A phenylalanine on a loop, just beyond a leucine-rich stretch of helix, is the landmark of this binding site. It belongs to large ribosomal subunit protein uL10 from Idiomarina loihiensis, the target of a 70-residue helical minibinder. Every structure and every change in binding described here is computed, not measured in the lab.

Target sequence: MAIGLAGKKAIVKEVNDVASNALAVTVAEYRGIEVADMTALRKKAREQGIFVKVVRNTLAKRAFEGTQFDDMGDALKGPLVYGFSMDAPGASARLFKDFSKENKNLQVTALSIGNGIMGPEKLDAVASLPTRDEALAKLLATFKEPVSKFVKTVNEVPSKFVRTLAAIKDAK

Starting binder: SEGRLIMRAFLKFATRALRDYIRELDISERDRRRLLRRVDEAEQMIKNGDSNEDVLRHLQSIVKRIYELQ

Co-folded model of the target and the binder:
């Protein structure tokens, strides 16, 4: 059943609001996925601060206008599901990566962390992104270190950085 | 590469987190405004495609100033 103009405007507004506040978006084809599997994906997404929605591509393109994701419109083809990372930037990529291992009907086609679209070959890299707290912790802890050394430590396991910053902040 | 992507993401999210951190600091409003202006500069540098090294040095200078104000 086709939705009317008011319904299309509501979807565009909802997705625009989400995209304007999101840290990242992961986009996947979902052709052939069963309703039970989609429900499971949505449940896991809610638990992890990820907004998941199936959106017609023309509506998604409109919803992305004026957001940091407005360069995605031309890459949106086929039946797509969108995962917006609202709390941790790598969360939607991790969710979709893990889910696609168990369900071959979900195939990531694009990602963005804002102001640039990435292909599915970047899925692992985006899934490994530091959280806001991890990034801040590293910056506060090592502000005097040479940039080259800093780059090496940022690529390490992020959980160690969070524990270190918490100890430093608690000591103040 | 993954390292470059991770560093760019780090700089973007650290900048946003640093802004929120500065908003909550117990400092004068004059110092807060000056620090936030420098955070705005970091965000613009990222948008303009400045090197990760230059952005990082700028962020580190902001953190140094925060420690001096404590």
């Amino acid at each position: 059943m086709a939705i009317g103009l008011a319904g299309k405007k509501a979807i565009v507004k909802e997705v625009n609001d989400v995209a304007s506040n999101a840290l990242a978006v992961t986009v996947a084809e979902y052709r052939g996925i069963e309703v039970a599997d989609m429900t499971a994906l949505r449940k896991k997404a809610r638990e992890q601060g990820i907004f998941v929605k199936v959106v017609r591509n023309t509506l998604a393109k409109r919803a992305f206008e004026g957001t940091q994701f407005d360069d995605m419109g031309d890459a949106l083809k086929g039946p797509l599901v969108y995962g917006f990372s609202m709390d941790a930037p790598g969360a939607s990529a991790r969710l979709f990566k893990d889910f696609s291992k168990e369900n071959k009907n979900l195939q990531v086609t694009a990602l963005s962390i804002g102001n640039g679209i990435m292909g599915p070959e970047k899925l692992d890299a985006v899934a490994s992104l530091p959280t806001r707290d991890e990034a801040l912790a590293k910056l506060l802890a090592t502000f005097k270190e040479p940039v080259s050394k800093f780059v090496k430590t940022v690529n390490e396991v992020p959980s160690k950085f969070v524990r270190t910053l918490a100890a430093i902040k608690d000591a103040k | 590469s993954e390292g470059r992507l991770i560093m760019r993401a780090f700089l973007k999210f650290a900048t946003r987190a640093l802004r929120d951190y500065i908003r909550e600091l117990d400092i004068s409003e004059r110092d807060r405004r000056r620090l936030l202006r420098r955070v705005d500069e970091a965000e613009q540098m990222i948008k303009n495609g400045d090197s990760n090294e230059d952005v990082l040095r700028h962020l580190q200078s902001i953190v140094k100033r925060i420690y001096e104000l404590q």

The binder initially engages through helices 1 and 3. On helix 1, F10, A14, A17, L18 and Y21 follow the target helix from R132 to L140, and D20 forms a salt bridge with R132. On helix 3, Q60, V63, K64 and Y67 gather around the target's loop phenylalanine, F143. Each mutant is made from, and compared with, the best design so far, called the incumbent.

## Mutant 1

Two changes are made to the binder: F to S at position 10 and L to H at position 56. The predicted outcome for binding is a decline. F10 rests against target A135, K138 and L139, while L56 only grazes L139. The mutant cannot be placed reliably on the target. Both mutations trade hydrophobic side chains for polar ones, a plausible cost, but their effects cannot be separated.

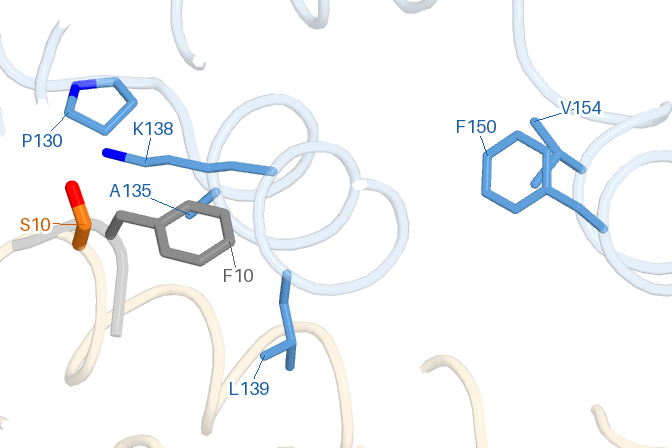
F to S at position 10 near target A135, K138 and L139, with the old side chain gray, the new one orange and target residues blue. Here and below, any dashes link polar atoms that lie close in one sampled model; the text follows the consensus of the predictions, so the two can differ.

## Mutant 2

Now Y to K at position 21, versus the incumbent: the mutant is predicted to bind more weakly. Y21 covers target L136 and L140, and no dependable arrangement emerges with lysine. A flexible, charged side chain probably covers these leucines less well than a ring.

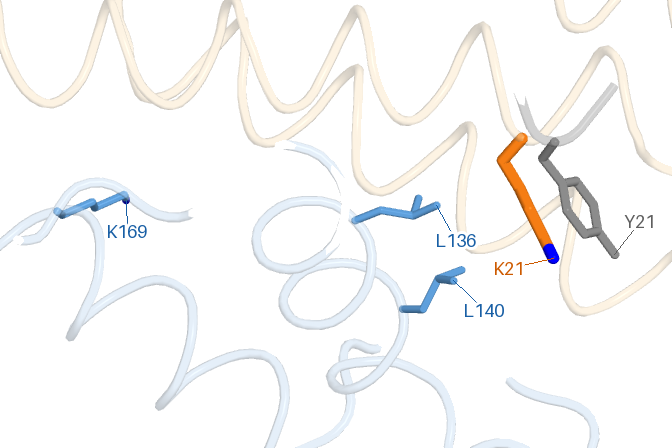
Y to K at position 21, beside target L136 and L140.

## Mutant 3

After M to L at position 7 and Q to Y at position 60, the binder is expected to hold the target far more loosely. M7 has no consistent partner, whereas Q60 hydrogen-bonds to the backbone of target T142 and leans on F143. The mutant's placement is uncertain, and neither mutation can be blamed alone.

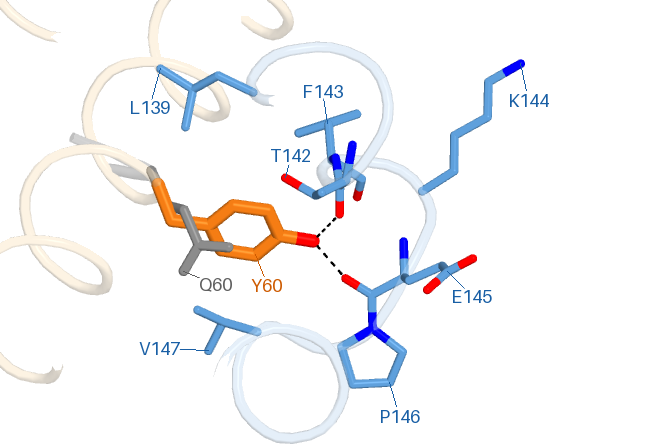
Q to Y at position 60, near target T142, F143 and E145.

## Mutant 4

The computed effect of E to S at position 2 is neutral. E2 touches target A125, and serine meets K122 instead. Binder F10 picks up target P130, while binder L5, K12 and L18 lose their respective contacts with M118, the I113 backbone and L136. This end of helix 1 seems tolerant, and the incumbent stays.

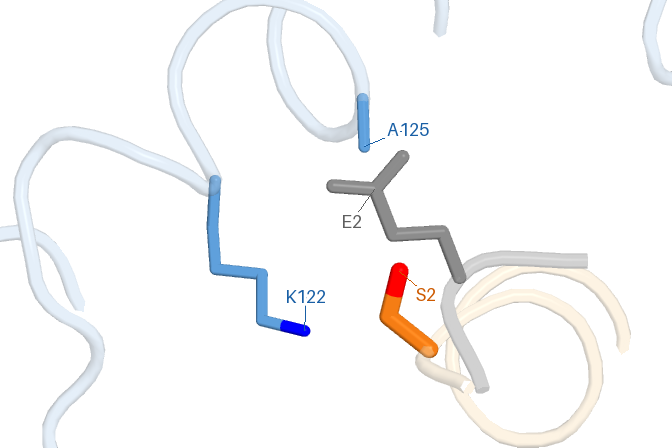
E to S at position 2 near target K122 and A125, with the old binder laid onto the new pose.

## Mutant 5

The model estimates that Y to V at position 67 greatly diminishes binding. Y67 lies against target F143, and the valine mutant finds no convincing fit. Valine is hydrophobic too, but it is short and less suited to helices, so the loss may reflect reach, ring surface or helix stability.

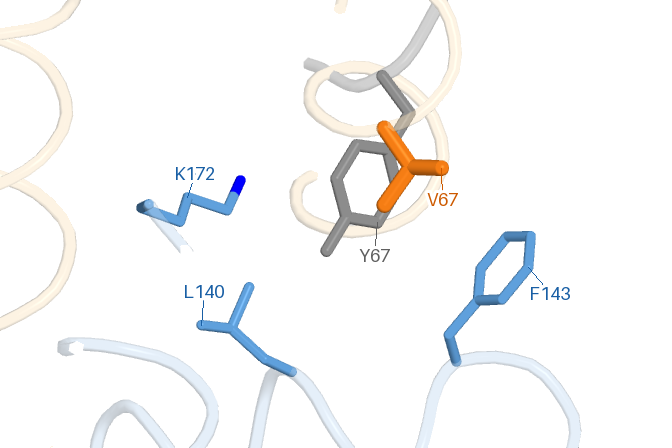
Y to V at position 67, beside target L140 and F143.

## Mutant 6

F to M at position 10 is predicted to be an affinity-reducing change. The ring that meets target A135, K138 and L139 becomes a flexible chain, and the modelled complex becomes uncertain. With position 10 now changed alone, the inference is that hydrophobicity is not enough and the ring's shape matters.

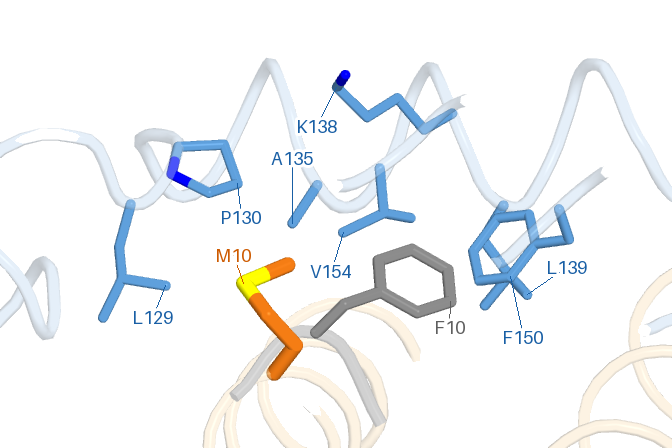
F to M at position 10, among target A135, K138 and L139.

## Mutant 7

The next change is L to K at position 5, and the computed outcome is a decline in binding. L5 sits against target M118, whereas lysine only brushes I113 and N115. Binder F10 gains target P130, but A9, K12 and A14 lose their contacts with target L129, I113 and A135. A charge at this nonpolar contact may unsettle helix 1.

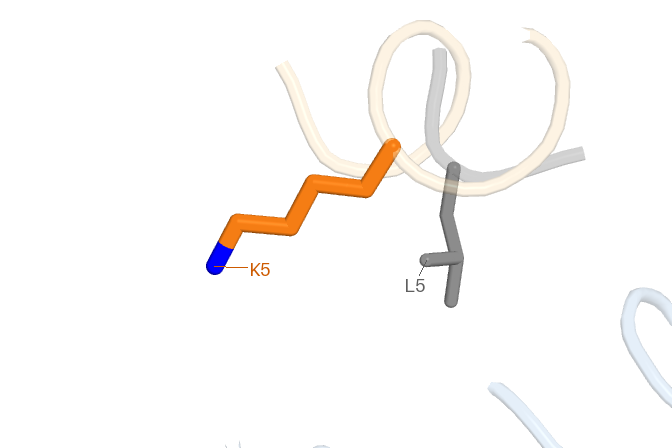
L to K at position 5, with the old binder laid onto the new pose and no target residue close enough to draw.

## Mutant 8

Set A to Y at position 14 against the incumbent: the mutant is predicted to bind much more weakly. Binder A14 meets target A135, and with tyrosine there is no trustworthy placement. Two alanines in contact imply closely spaced helices, probably with no room for a ring.

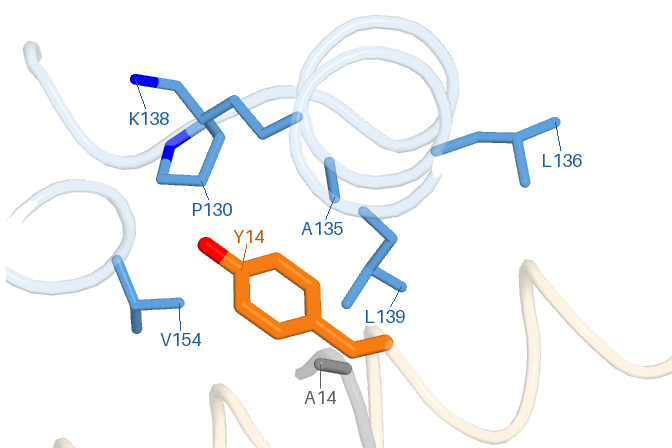
A to Y at position 14, facing target A135, L136 and L139.

## Mutant 9

After I to S at position 6, the modelled binder holds on more loosely than the incumbent. Both side chains merely skim target L129, so the contacts do not explain the result.

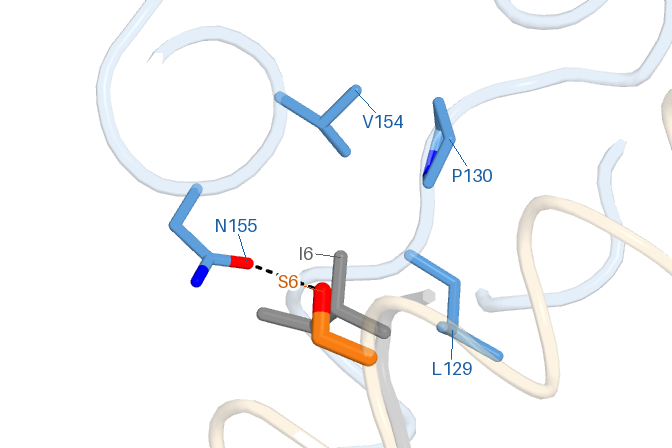
I to S at position 6, near target L129 and P130.

## Mutant 10

The predicted effect of Y to W at position 21 is detrimental. Tyrosine lies across target L136 and L140, while the tryptophan mutant has no well-defined pose. Since both lysine and a larger aromatic fall short, the site appears to prefer tyrosine's size and shape. The starting design remains the incumbent.

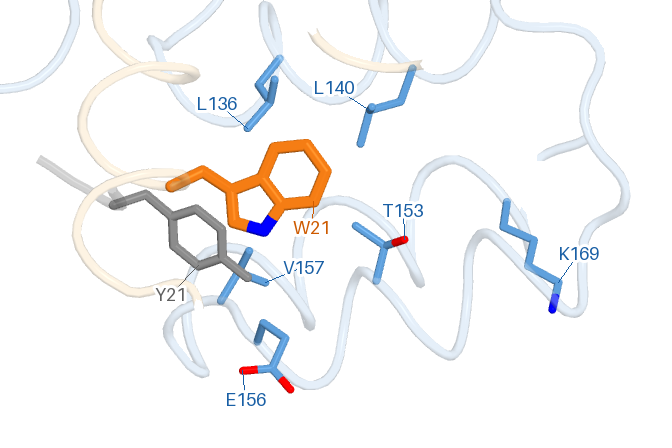
Y to W at position 21, beside target L136 and L140.

## Mutant 11

The model estimates that A to G at position 17 boosts binding. A17 presses on target R132 and L136, which glycine hardly reaches. Elsewhere, binder R16 gains contact with target R132, and binder E53 with target V151. Glycine usually destabilizes a helix, but removing the methyl group may let the partners settle together differently. G17 is carried forward.

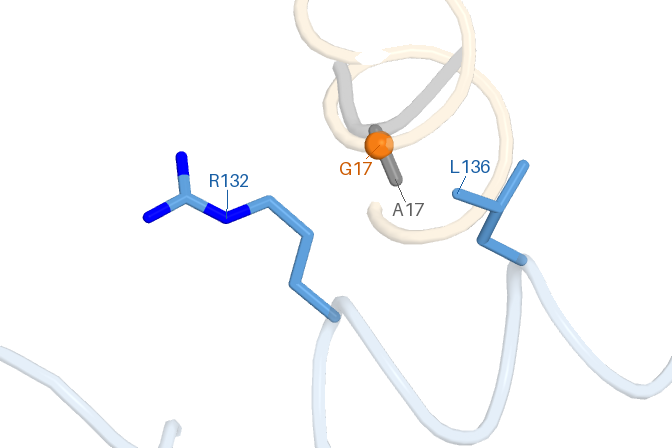
A to G at position 17, opposite target R132 and L136.

## Mutant 12

Together, K to Y at position 12 and Y to L at position 67 sharply reduce predicted affinity. In the incumbent, K12 hydrogen-bonds to target Q68 and the I113 backbone, and Y67 contacts target F143. The mutant's geometry is unresolved. The result agrees with the earlier valine mutant in suggesting a need for a ring at 67, although position 12 may contribute.

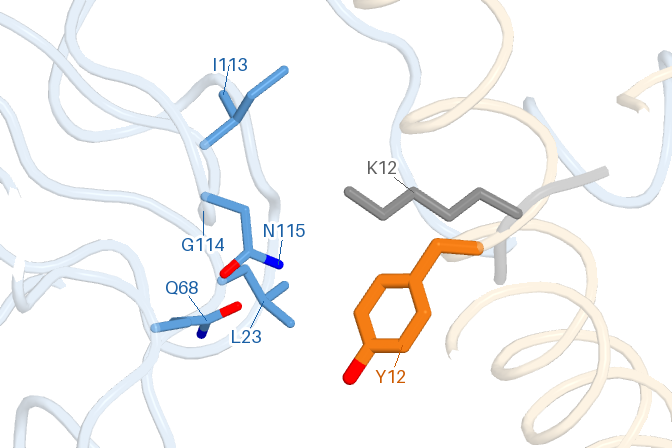
K to Y at position 12, near target L23, Q68 and I113.

## Mutant 13

Two changes are made: I to F at position 6 and F to V at position 13. The predicted outcome is an improvement. In the incumbent, I6 touches target V162; phenylalanine instead nestles among I113, M118, A125, V126, L129 and P158. Binder F13 contacts target P89, and valine keeps that contact and adds R132.

Binder E2 shifts from target A125 to a salt bridge with K122, L5 moves from target M118 to N115, and F10 loses target L139. Filling a hydrophobic pocket with F6 is an attractive explanation, but neither mutation is tested alone. Both enter the incumbent.

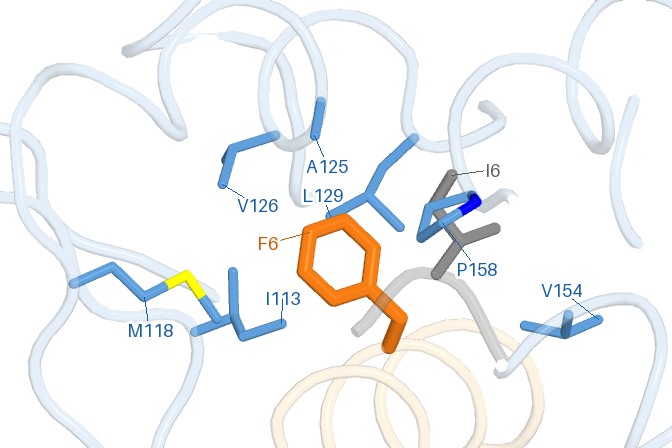
I to F at position 6, among target I113, M118, A125, V126, L129 and P158.

## Mutant 14

Compare K to S at position 12 plus Q to I at position 60 with the incumbent: predicted binding is far weaker. K12 hydrogen-bonds to target Q68, while serine only grazes L23. Q60 bonds to the target backbone at T142, F143 and E145; isoleucine has no polar side-chain group and rests on L139 instead. Binder Y67 gains target F143, but binder R4 and E53 lose N155 and V147. The cost could come from either mutation or both.

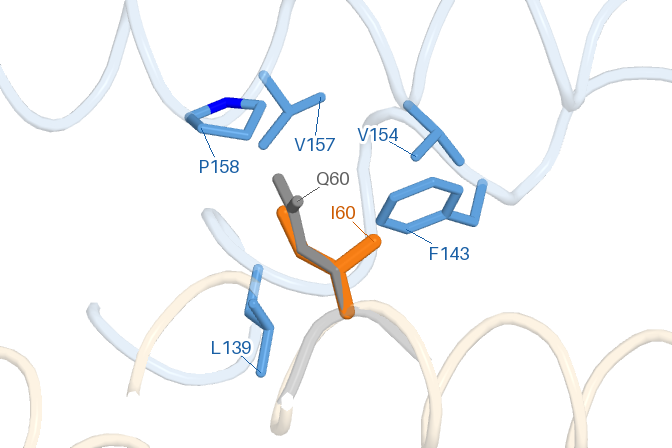
Q to I at position 60 near target L139 and F143, with the old binder laid onto the new pose.

## Mutant 15

After A to M at position 9, the binder is expected to grip the target more tightly. Alanine reaches only target L129, whereas methionine also reaches L23, P89 and I113. Binder V13 adds contacts with target T131 and A135. The long, flexible side chain probably fills nonpolar space that alanine leaves empty. M9 is kept.

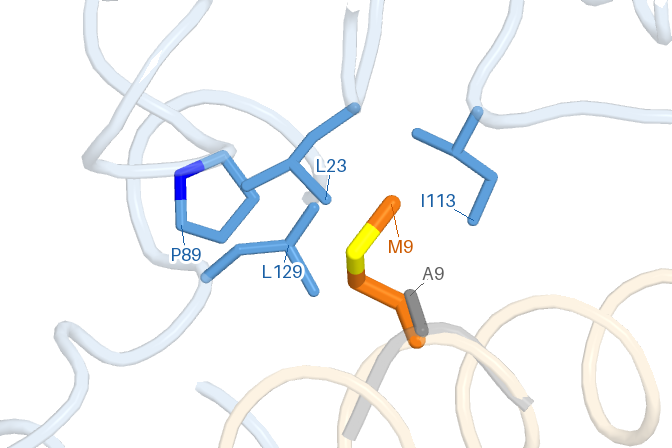
A to M at position 9, among target L23, P89, I113 and L129.

## Mutant 16

The computed effect of R to Y at position 16 is strongly detrimental. R16 lies against target L23 and R132, close to the latter's positive charge. Tyrosine keeps both contacts and removes the apparent repulsion, yet binder E2 loses its packing against target K122, and F6 loses target I113 and M118. The ring may shift helix 1 at the expense of these distant contacts.

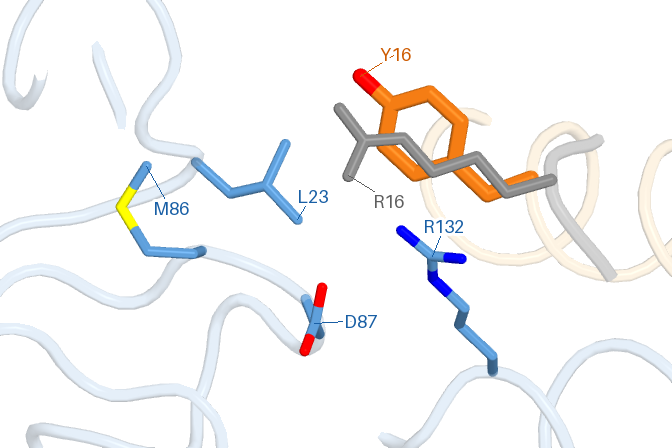
R to Y at position 16, near target L23, M86, D87 and R132.

## Mutant 17

The model estimates that K to R at position 12 leaves binding about the same. Both residues hydrogen-bond to target Q68, though binder V13 loses target T131. Either long, positively charged donor seems to serve, and the incumbent keeps K12.

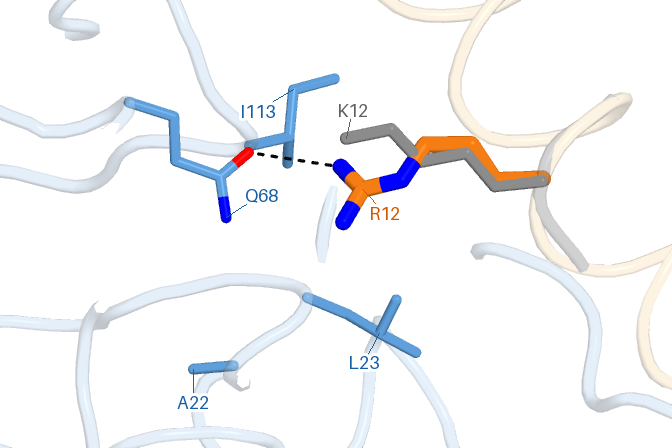
K to R at position 12, beside target L23, Q68 and I113.

## Mutant 18

Q to Y at position 60 is predicted to be an affinity-neutral change. Tyrosine gives up glutamine's hydrogen bonds to the target backbone, retains F143 and adds I168 and K169. Binder F6 exchanges target P158 for V126, M7 exchanges target V154 for F161, L11 gains target F161, and K12 loses target Q68. New packing may offset the lost bonds, and Q60 stays.

The same mutation accompanies a large predicted loss in mutant 3. That casts suspicion on leucine at position 7, although the surrounding binder has changed since then.

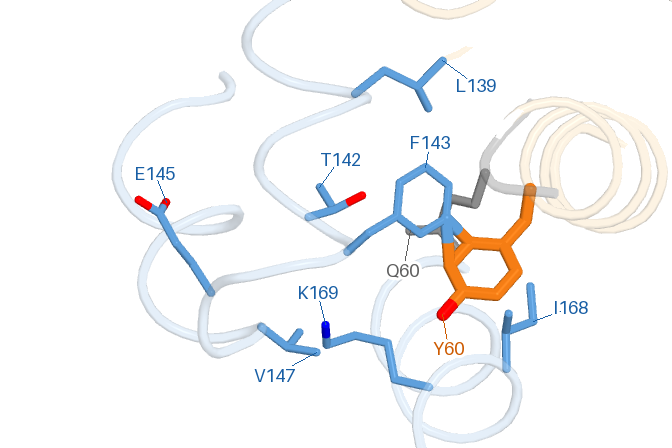
Q to Y at position 60, near target F143, I168 and K169.

## What the target favors

The best design is mutant 15, predicted to bind far better than the start. It carries I to F at position 6, A to M at position 9, F to V at position 13 and A to G at position 17.

Final binder: SEGRLFMRMFLKVATRGLRDYIRELDISERDRRRLLRRVDEAEQMIKNGDSNEDVLRHLQSIVKRIYELQ

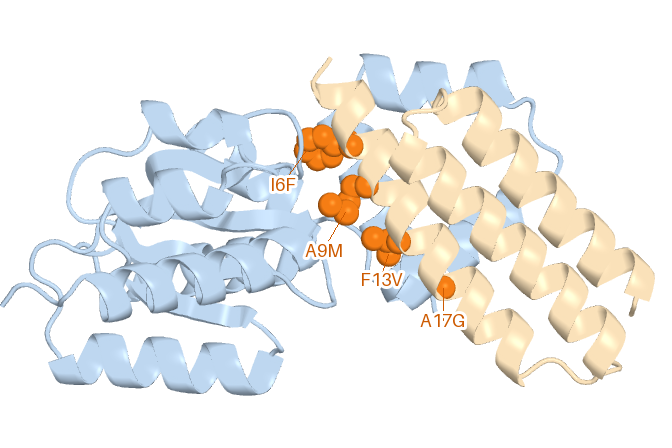
The final complex, with the target pale blue, the binder pale orange and the side chains that differ from the start as orange spheres.

Early in binder helix 1, the predictions favor substantial hydrophobic side chains. L5, F6 and M9 cover the target surface around I113, with F6 reaching M118 and M9 reaching L23 and P89. The evidence for M9 is direct, while F6 and V13 are supported only as a pair. Farther along, shape matters: the preference is for phenylalanine at 10, tyrosine at 21 and very small residues at 14 and 17, where the binder passes target R132, A135 and L136. Arginine is favored over tyrosine at 16 despite nearby target R132, which pairs with binder D20, and position 12 accepts lysine or arginine.

On helix 3, the predictions favor surrounding target F143, with tyrosine at 67 and either glutamine for backbone hydrogen bonds or tyrosine for packing at 60. They argue against lysine at 5 or 21, serine at 6, methionine at 10, a bulky ring at 14, tryptophan at 21 and a smaller aliphatic side chain at 67.